# Nanobody replacements against an antitoxin Xre/MbcA/ParS domain protein

The target was an antitoxin Xre/MbcA/ParS toxin-binding domain-containing protein from Alphaproteobacteria.

Target sequence: MMAEQRQERDEAAEPEIPAAEMQRIVRDMMDRQYRQVLDEPVPALGDKTPRQAVRTKAGRAQVVEWLKYLENGTAKSGNEQMAGYSFAWMWEELGAAGLRQ

Starting nanobody (VHH), numbered sequentially along the chain: QVQLQESGGGLEQPGGSLRLSCATSGVTLSNSVTGWYRQAPGKQRELVATFIGDRRTYYADFVEGRFTISRDNAKNTVYLQMNGLRPEDTAVYYCHALVFNYREFKENNYWGQGTQVTVSS

In silico complex, binder last:
């Protein structure tokens, strides 16, 4: 922690893509991945897809918990580019926006 | 499992050309940031060129229009065409991929083994 002689050169060894551009790329990739996940089996939903699970009352409750898990996980990730990601569109797509806290 | 394997390095004369290839597996190129870094003896690794998302590219200033990054999504391969080579381009060139893992809420960096480019003075 007190080994500071690497300060500026180690930081310059990071990818040199501008931060704003990197943030847009991360958001676009997260959008694509999460849209795909809506049609894939999710273990937390009993291996149903989110679109299948939301069709029952019990499954919808599980989907709400799953969405909150995603929001909490990204918010607490320590990754600045992921931490600002909005899941609002997923709540809308699954018809669960009224249940969002 | 992400794997990156470089090839195409070698020895060239100043002004010569080389084409580097990076065969990738376990990554979808259109959904990742992939590119090339280099490390000369006694220097830190530095970005050379990167392919961002669908079709955006970025080149370090020292490239000065001499190198071109491209990719073939069907073959999962990224290329670096190097023209106008100079002795200062001598380095190990590394393929790099930035892959996002939404389930672990983090991004992972993957590196190839490197391929040596040597430009004789």
């Amino acid at each position: 922690m007190m080994a500071e002689q690497r300060q500026e050169r180690d930081e310059a060894a990071e990818p040199e893509i501008p931060a704003a551009e990197m943030q847009r790329i991360v958001r676009d990739m997260m959008d694509r991945q999460y849209r795909q996940v809506l049609d894939e089996p999710v273990p937390a939903l009993g291996d149903k897809t989110p679109r299948q699970a939301v069709r029952t009352k019990a499954g919808r409750a599980q989907v709400v918990e799953w969405l909150k898990y995603l929001e909490n996980g990204t918010a607490k990730s320590g990754n600045e580019q992921m931490a600002g990601y909005s899941f609002a569109w997923m709540w809308e797509e699954l018809g669960a926006a009224g249940l969002r806290q | 499992q992400v794997q990156l394997q470089e090839s195409g390095g070698g020895l060239e004369q100043p002004g010569g050309s080389l084409r580097l290839s990076c065969a990738t597996s376990g990554v979808t190129l259109s959904n990742s940031v992939t590119g090339w870094y280099r490390q000369a003896p006694g220097k830190q690794r530095e970005l050379v060129a990167t392919f961002i998302g669908d079709r955006r590219t970025y080149y370090a200033d020292f490239v000065e229009g001499r190198f071109t990054i491209s990719r073939d999504n069907a073959k999962n391969t990224v290329y670096l065409q190097m023209n106008g080579l100079r002795p200062e381009d001598t380095a190990v060139y590394y393929c790099h991929a930035l892959v996002f893992n939404y389930r672990e809420f983090k991004e992972n960096n993957y590196w190839g083994q490197g391929t040596q480019v040597t430009v004789s003075s």

All structures and binding outcomes here are computational predictions, and none comes from an assay.

## Step 1: Y102->H

With Y102->H in the binder's CDR3, computed binding stayed about level. Tyrosine had rested against the target's helical residues Q33, Y34 and V37. The smaller histidine ring kept Y34 and V37 but let go of Q33 as the binder repositioned, so the full tyrosine seemed dispensable. The starting design remained the running best.

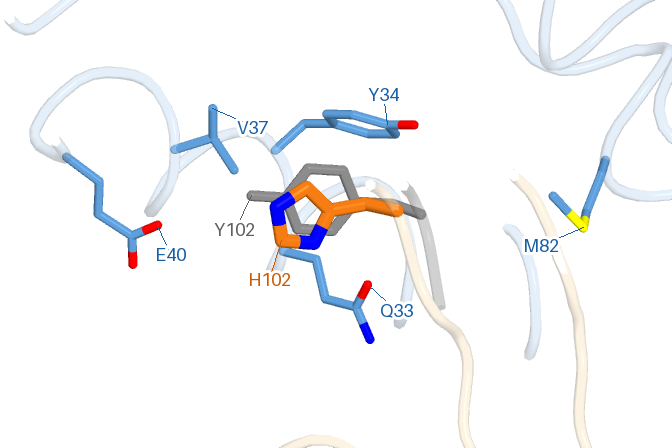
Y102->H near target Q33, Y34 and V37, with the old side chain gray, the new one orange and target residues blue. Here and below, any dashes link polar atoms that lie close in one sampled model; some don't hold up in repeat predictions, and the text doesn't count them.

## Step 2: Y58->F

Y58->F, in CDR2, left predicted affinity essentially unchanged. Tyrosine had only grazed target E16, whereas phenylalanine lay against I17 and P18 in a shifted binding position. Dropping the hydroxyl suited those nonpolar neighbors in principle, but brought no advantage and was not kept.

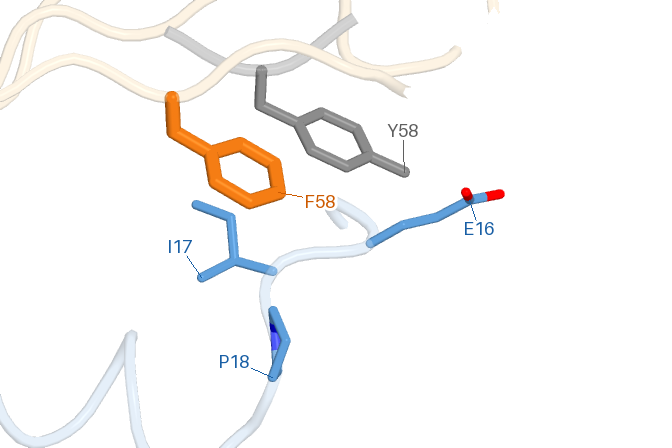
Y58->F with target E16, I17 and P18.

## Step 3: S30->W

The CDR1 replacement S30->W came out roughly even in the prediction. A backbone hydrogen bond to target R32 gave way to packing between tryptophan and that arginine. One interaction may simply have offset the other, and serine stayed.

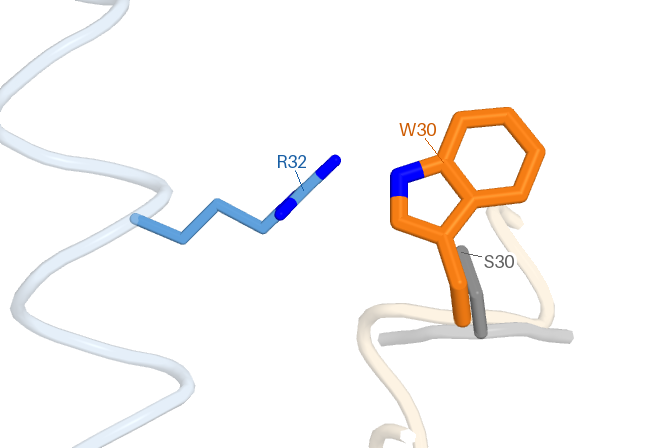
S30->W beside target R32.

## Step 4: F105->N

F105->N, in CDR3, made a poorer predicted binder. Phenylalanine had covered target Y69, L70, G73 and T74, a helical patch where glycine leaves room for a flat ring. With the small, polar asparagine, the model could not place the binder reliably, suggesting that the ring helped anchor it. The replacement was dropped.

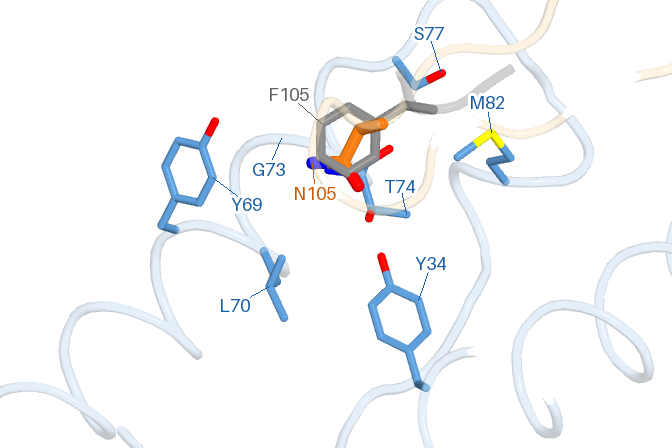
F105->N with target Y69, L70, G73, T74 and nearby residues.

## Step 5: S30->E

Computed binding hardly moved with S30->E. Glutamate could in principle pair with target R32, but it only brushed that residue, and the backbone hydrogen bond was gone. Since tryptophan had also been tolerated, binder position 30 appeared undemanding. The running best did not change.

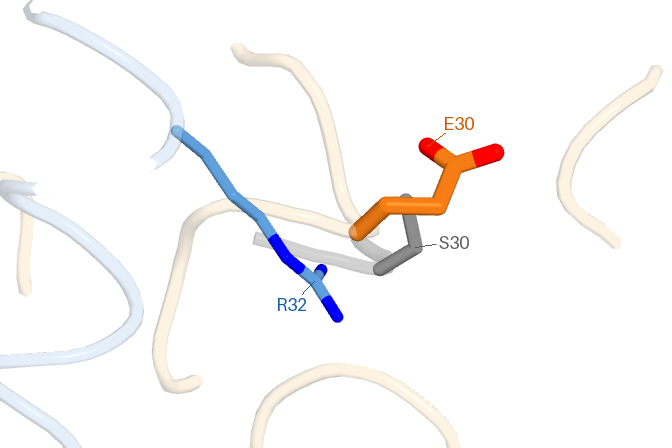
S30->E beside target R32.

## Step 6: R56->E

After the CDR2 charge reversal R56->E, the design was about as likely to bind, by the model. Arginine had formed a salt bridge with target E21 while sitting near the similarly charged R24. Glutamate bridged to R24 and sat near E21 instead. Each charge thus met both attraction and repulsion, which may explain the tie. Arginine was retained.

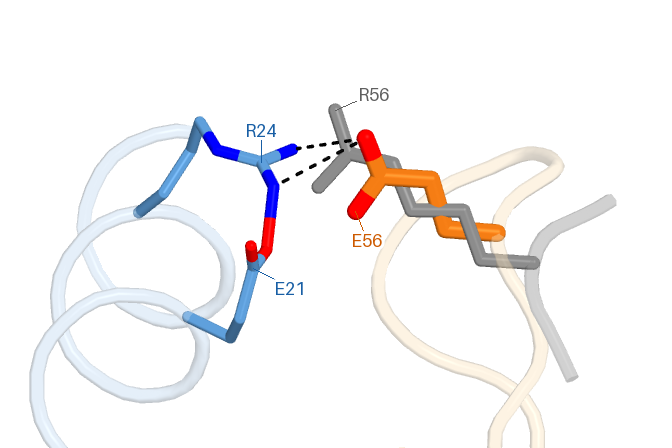
R56->E with target E21 and R24.

## Step 7: S30->A + F105->L

Predicted affinity decreased with S30->A + F105->L. No dependable binding position emerged, so nothing could be said about what succeeded the hydrogen bond to target R32 or the ring's contacts with Y69, L70, G73 and T74. Earlier steps made the loss of phenylalanine the likelier cause, although leucine was not tested alone. Neither replacement was kept.

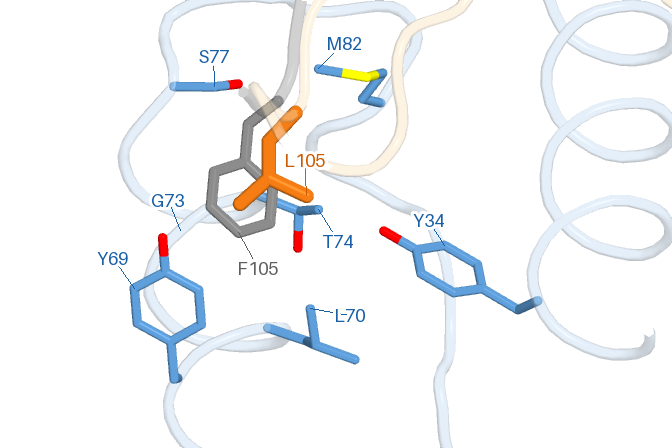
F105->L with target Y69, L70, G73, T74 and nearby residues.

## Step 8: R56->S

R56->S made no appreciable difference to computed binding. The short serine had no lasting contact with the target, giving up both the salt bridge to E21 and the unfavorable proximity to R24. Together with the charge reversal, this suggested that binder position 56 contributed little on balance. The starting design stood.

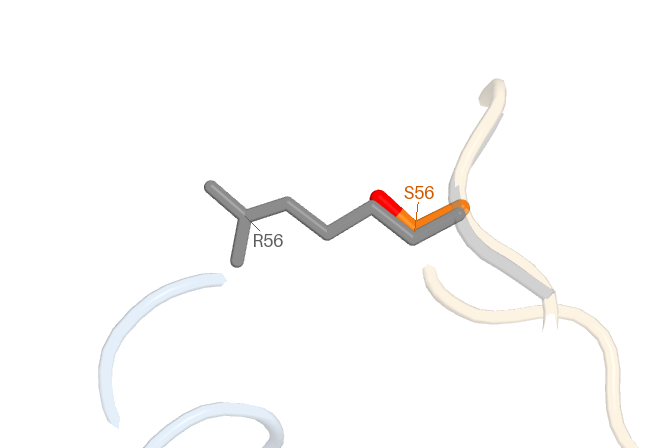
R56->S, with the old binder overlaid on the new pose and no target residue near enough to draw.

## Step 9: S32->W

With S32->W in CDR1, the design finished about level in the prediction. Serine had lightly touched target M29, and tryptophan, for all its bulk, found no consistent partner. Elsewhere, binder Y58 gained contact with target E21 and binder L98 with M29, without evident benefit. The replacement was set aside.

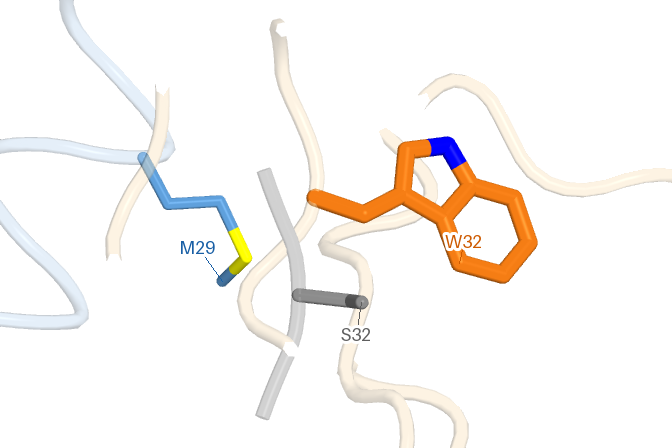
S32->W near target M29.

## Step 10: E107->L

Computed binding went up sharply with E107->L in CDR3. Glutamate had hydrogen-bonded to N79 in a target loop. Leucine instead nestled against Q81 and M82 of that loop and the helical V26. Valine and methionine offer a greasy surface that leucine can cover without the cost of burying a charge, which probably outweighed losing both the N79 bond and the backbone hydrogen bond from binder F100 to target Q33. This design became the running best.

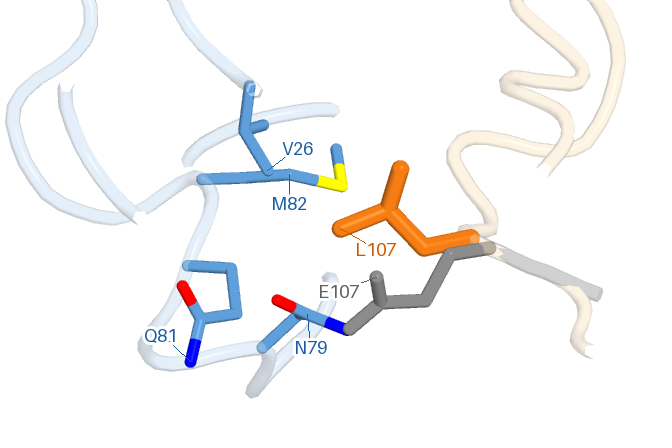
E107->L with target V26, N79, Q81 and M82.

## Step 11: Y102->Q

Y102->Q came out behind the new running best in the prediction. Of tyrosine's partners, target Q33, Y34 and V37, glutamine held only Y34. The binder moved, and F100 regained its backbone hydrogen bond to Q33. Because histidine had been tolerated earlier, a flat ring reaching V37 seemed to suit this site better than a flexible amide. Glutamine was discarded.

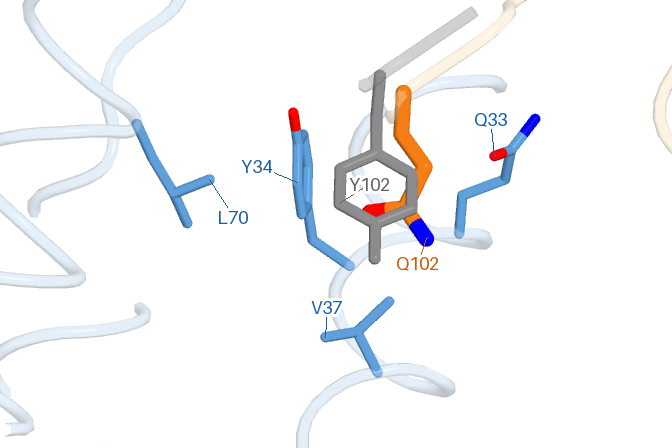
Y102->Q with target Q33, Y34, V37 and L70.

## Step 12: Y58->K + Y102->H

Predicted affinity increased with Y58->K + Y102->H. Binder Y58 had skimmed target I17 and E21, while lysine settled against I17, plausibly using its hydrocarbon stem. Histidine preserved tyrosine's contacts with Q33, Y34 and V37, and binder S30 lost its backbone hydrogen bond to R32.

Histidine alone had been neutral, but only in the starting design, and lysine was never tried alone, so the gain belonged to the pair. Both joined L107 in the running best.

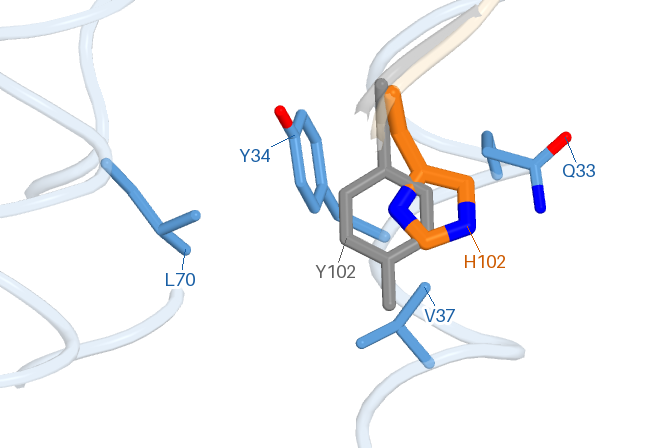
Y102->H with target Q33, Y34, V37 and L70.

## Step 13: G53->A + F100->P

G53->A + F100->P produced a much poorer predicted binder. In CDR2, alanine made the same faint contact with target R32 as glycine. In CDR3, F100 had by now spanned target M30, Q33, Y34 and M82, whereas proline reached only M29. Losing a broad aromatic surface and constraining the loop offered a plausible explanation, though alanine's share was not separated. Both were rejected.

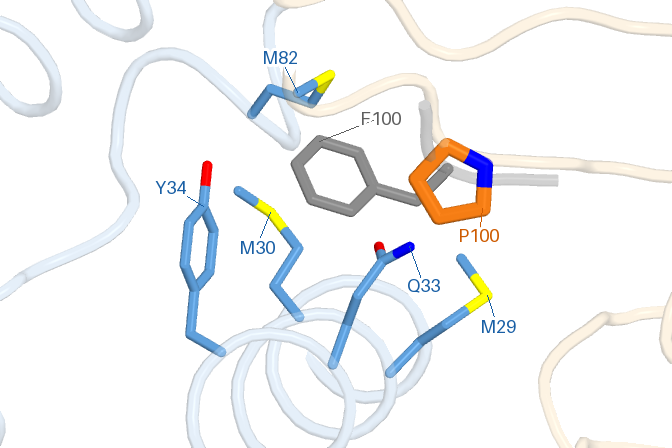
F100->P with target M29, M30, Q33, Y34 and M82.

## Step 14: K58->R + F105->W

Computed binding went down steeply with K58->R + F105->W. Arginine exchanged lysine's contact with target I17 for a salt bridge to E21. Tryptophan kept phenylalanine's partners Y69, L70 and G73, reached T74 and hydrogen-bonded to Y34, while binder S30 recovered its bond to R32. These richer contacts did not explain the decline. An oversized ring or the departure from I17 might have contributed, and neither replacement was carried forward.

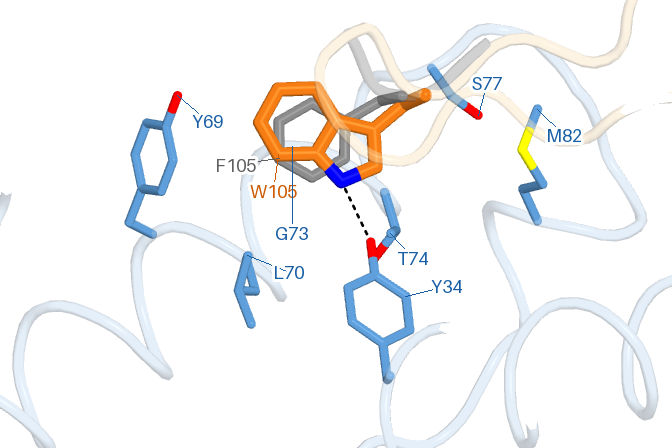
F105->W with target Y34, Y69, L70, G73 and T74.

## Step 15: F105->N

F105->N, now made in the running best from step 12, fell far behind in the prediction. Asparagine traded the ring's packing against target Y69, L70 and G73 for hydrogen bonds to T74 and the G73 backbone. As the binder resettled, R56 bridged to target E21, and F100 and H102 made backbone hydrogen bonds to Q33. All these polar contacts apparently could not substitute for covering the nonpolar patch, and phenylalanine stayed.

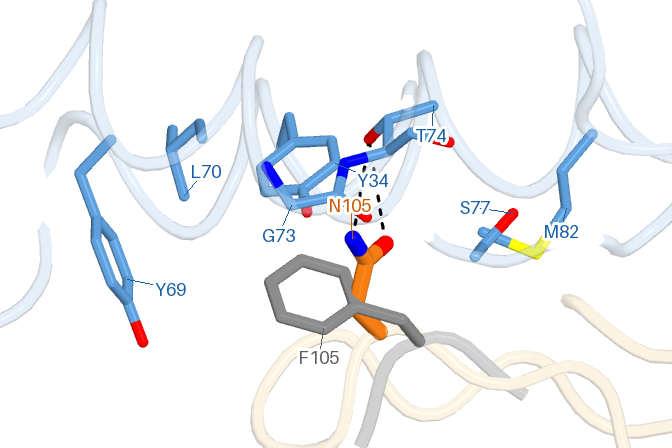
F105->N with target Y69, L70, G73 and T74 among the residues drawn.

## Step 16: F105->Y

F105->Y left the design less likely to bind, by the model. Tyrosine retained target Y69, L70 and G73 and added T74, so the contacts alone gave no reason for the drop. Its hydroxyl may have been crowded or left without a partner. Even this close relative did not displace phenylalanine.

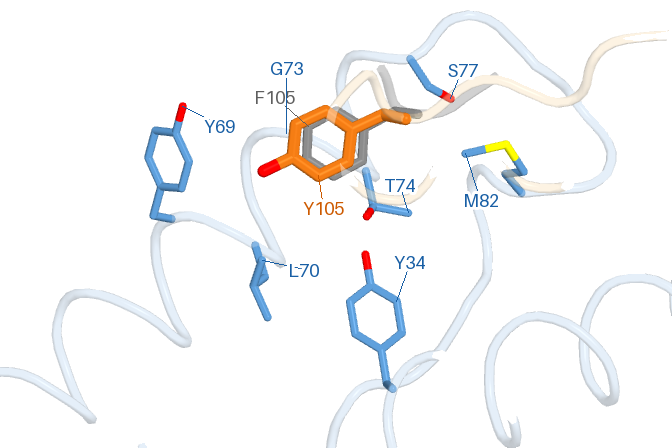
F105->Y with target Y69, L70, G73, T74 and nearby residues.

## Step 17: V33->A + V99->I

Predicted affinity held roughly steady with V33->A + V99->I. In CDR1, alanine grazed target I25 and M29 as valine had, while in CDR3 isoleucine lost valine's slight contact with M29. The binder shifted, bringing framework Y37 against target I17 and framework L47 against I25. Binder S30 regained its bond to R32, and K58 left I17. These exchanges seemed to balance, and both valines remained.

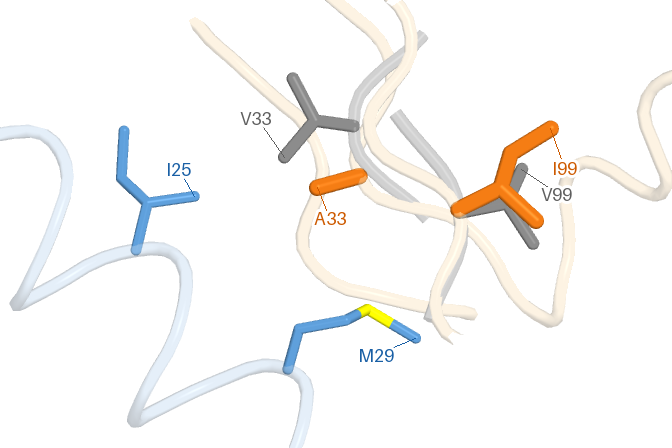
V33->A + V99->I near target I25 and M29.

## Step 18: G53->R + N108->Y

With G53->R + N108->Y, computed binding went down. Where glycine had just brushed target R32, arginine formed a salt bridge with D28. In CDR3, tyrosine turned asparagine's glancing contact with target R9 into fuller packing, and binder S30 again bonded to R32. The contacts did not account for the loss. Both designs lacking G53 had fared poorly in the prediction, hinting that its backbone flexibility mattered, but each carried another replacement. The pair was not kept.

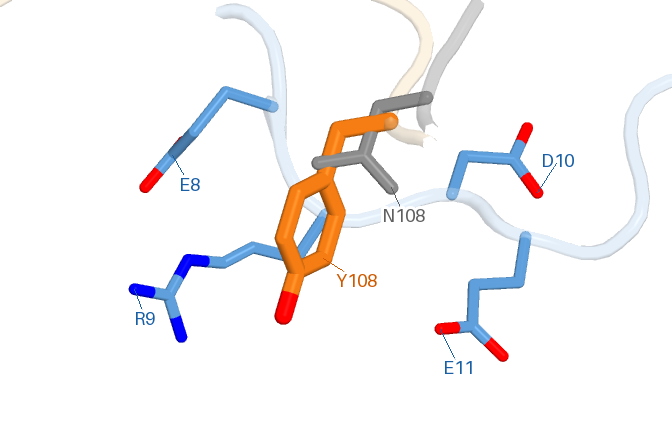
N108->Y with target E8, R9, D10 and E11.

## The resulting design

The overall best was the design from step 12, carrying Y58->K + Y102->H + E107->L. It was a far better predicted binder than the start, with a confidently modelled interface.

Final sequence: QVQLQESGGGLEQPGGSLRLSCATSGVTLSNSVTGWYRQAPGKQRELVATFIGDRRTKYADFVEGRFTISRDNAKNTVYLQMNGLRPEDTAVYYCHALVFNHREFKLNNYWGQGTQVTVSS

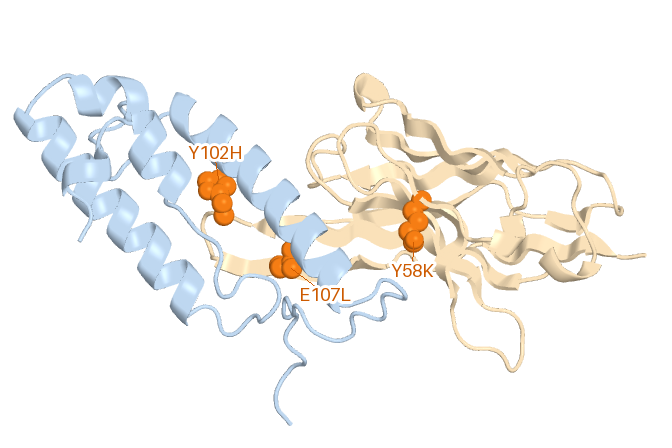
The whole final complex, with the target pale blue, the binder pale orange and side chains that differ from the start as orange spheres.

## What this target wants from a binder

The predictions favored an interface carried by rings and nonpolar side chains in CDR3. Binder position 105 was best served by phenylalanine over target Y69, L70 and G73. Position 107 preferred leucine to glutamate against V26 and M82, the only gain traced to a single replacement. Position 102 suited a ring, histidine or tyrosine, along Q33, Y34 and V37. F100, lying across M30, Q33, Y34 and M82, also looked worth preserving, though it was replaced only as part of a pair.

Outside CDR3, binder I52 met target I25, N31 hydrogen-bonded to and lay against R32, and R56 ended up bridging to D28. Lysine at 58, against I17, was favored in combination with H102. Positions 30, 32 and 56 were tolerant in the starting design and showed no clear side-chain preference.

The predictions argued against asparagine or tyrosine at 105 and glutamine at 102. On the weaker evidence of paired replacements, they also discouraged leucine or tryptophan at 105, proline at 100, arginine at 58, tyrosine at 108 and replacing G53. Extra hydrogen bonds and salt bridges repeatedly accompanied lower computed binding, so the model favored a close fit to the target's nonpolar patches over added polar contacts.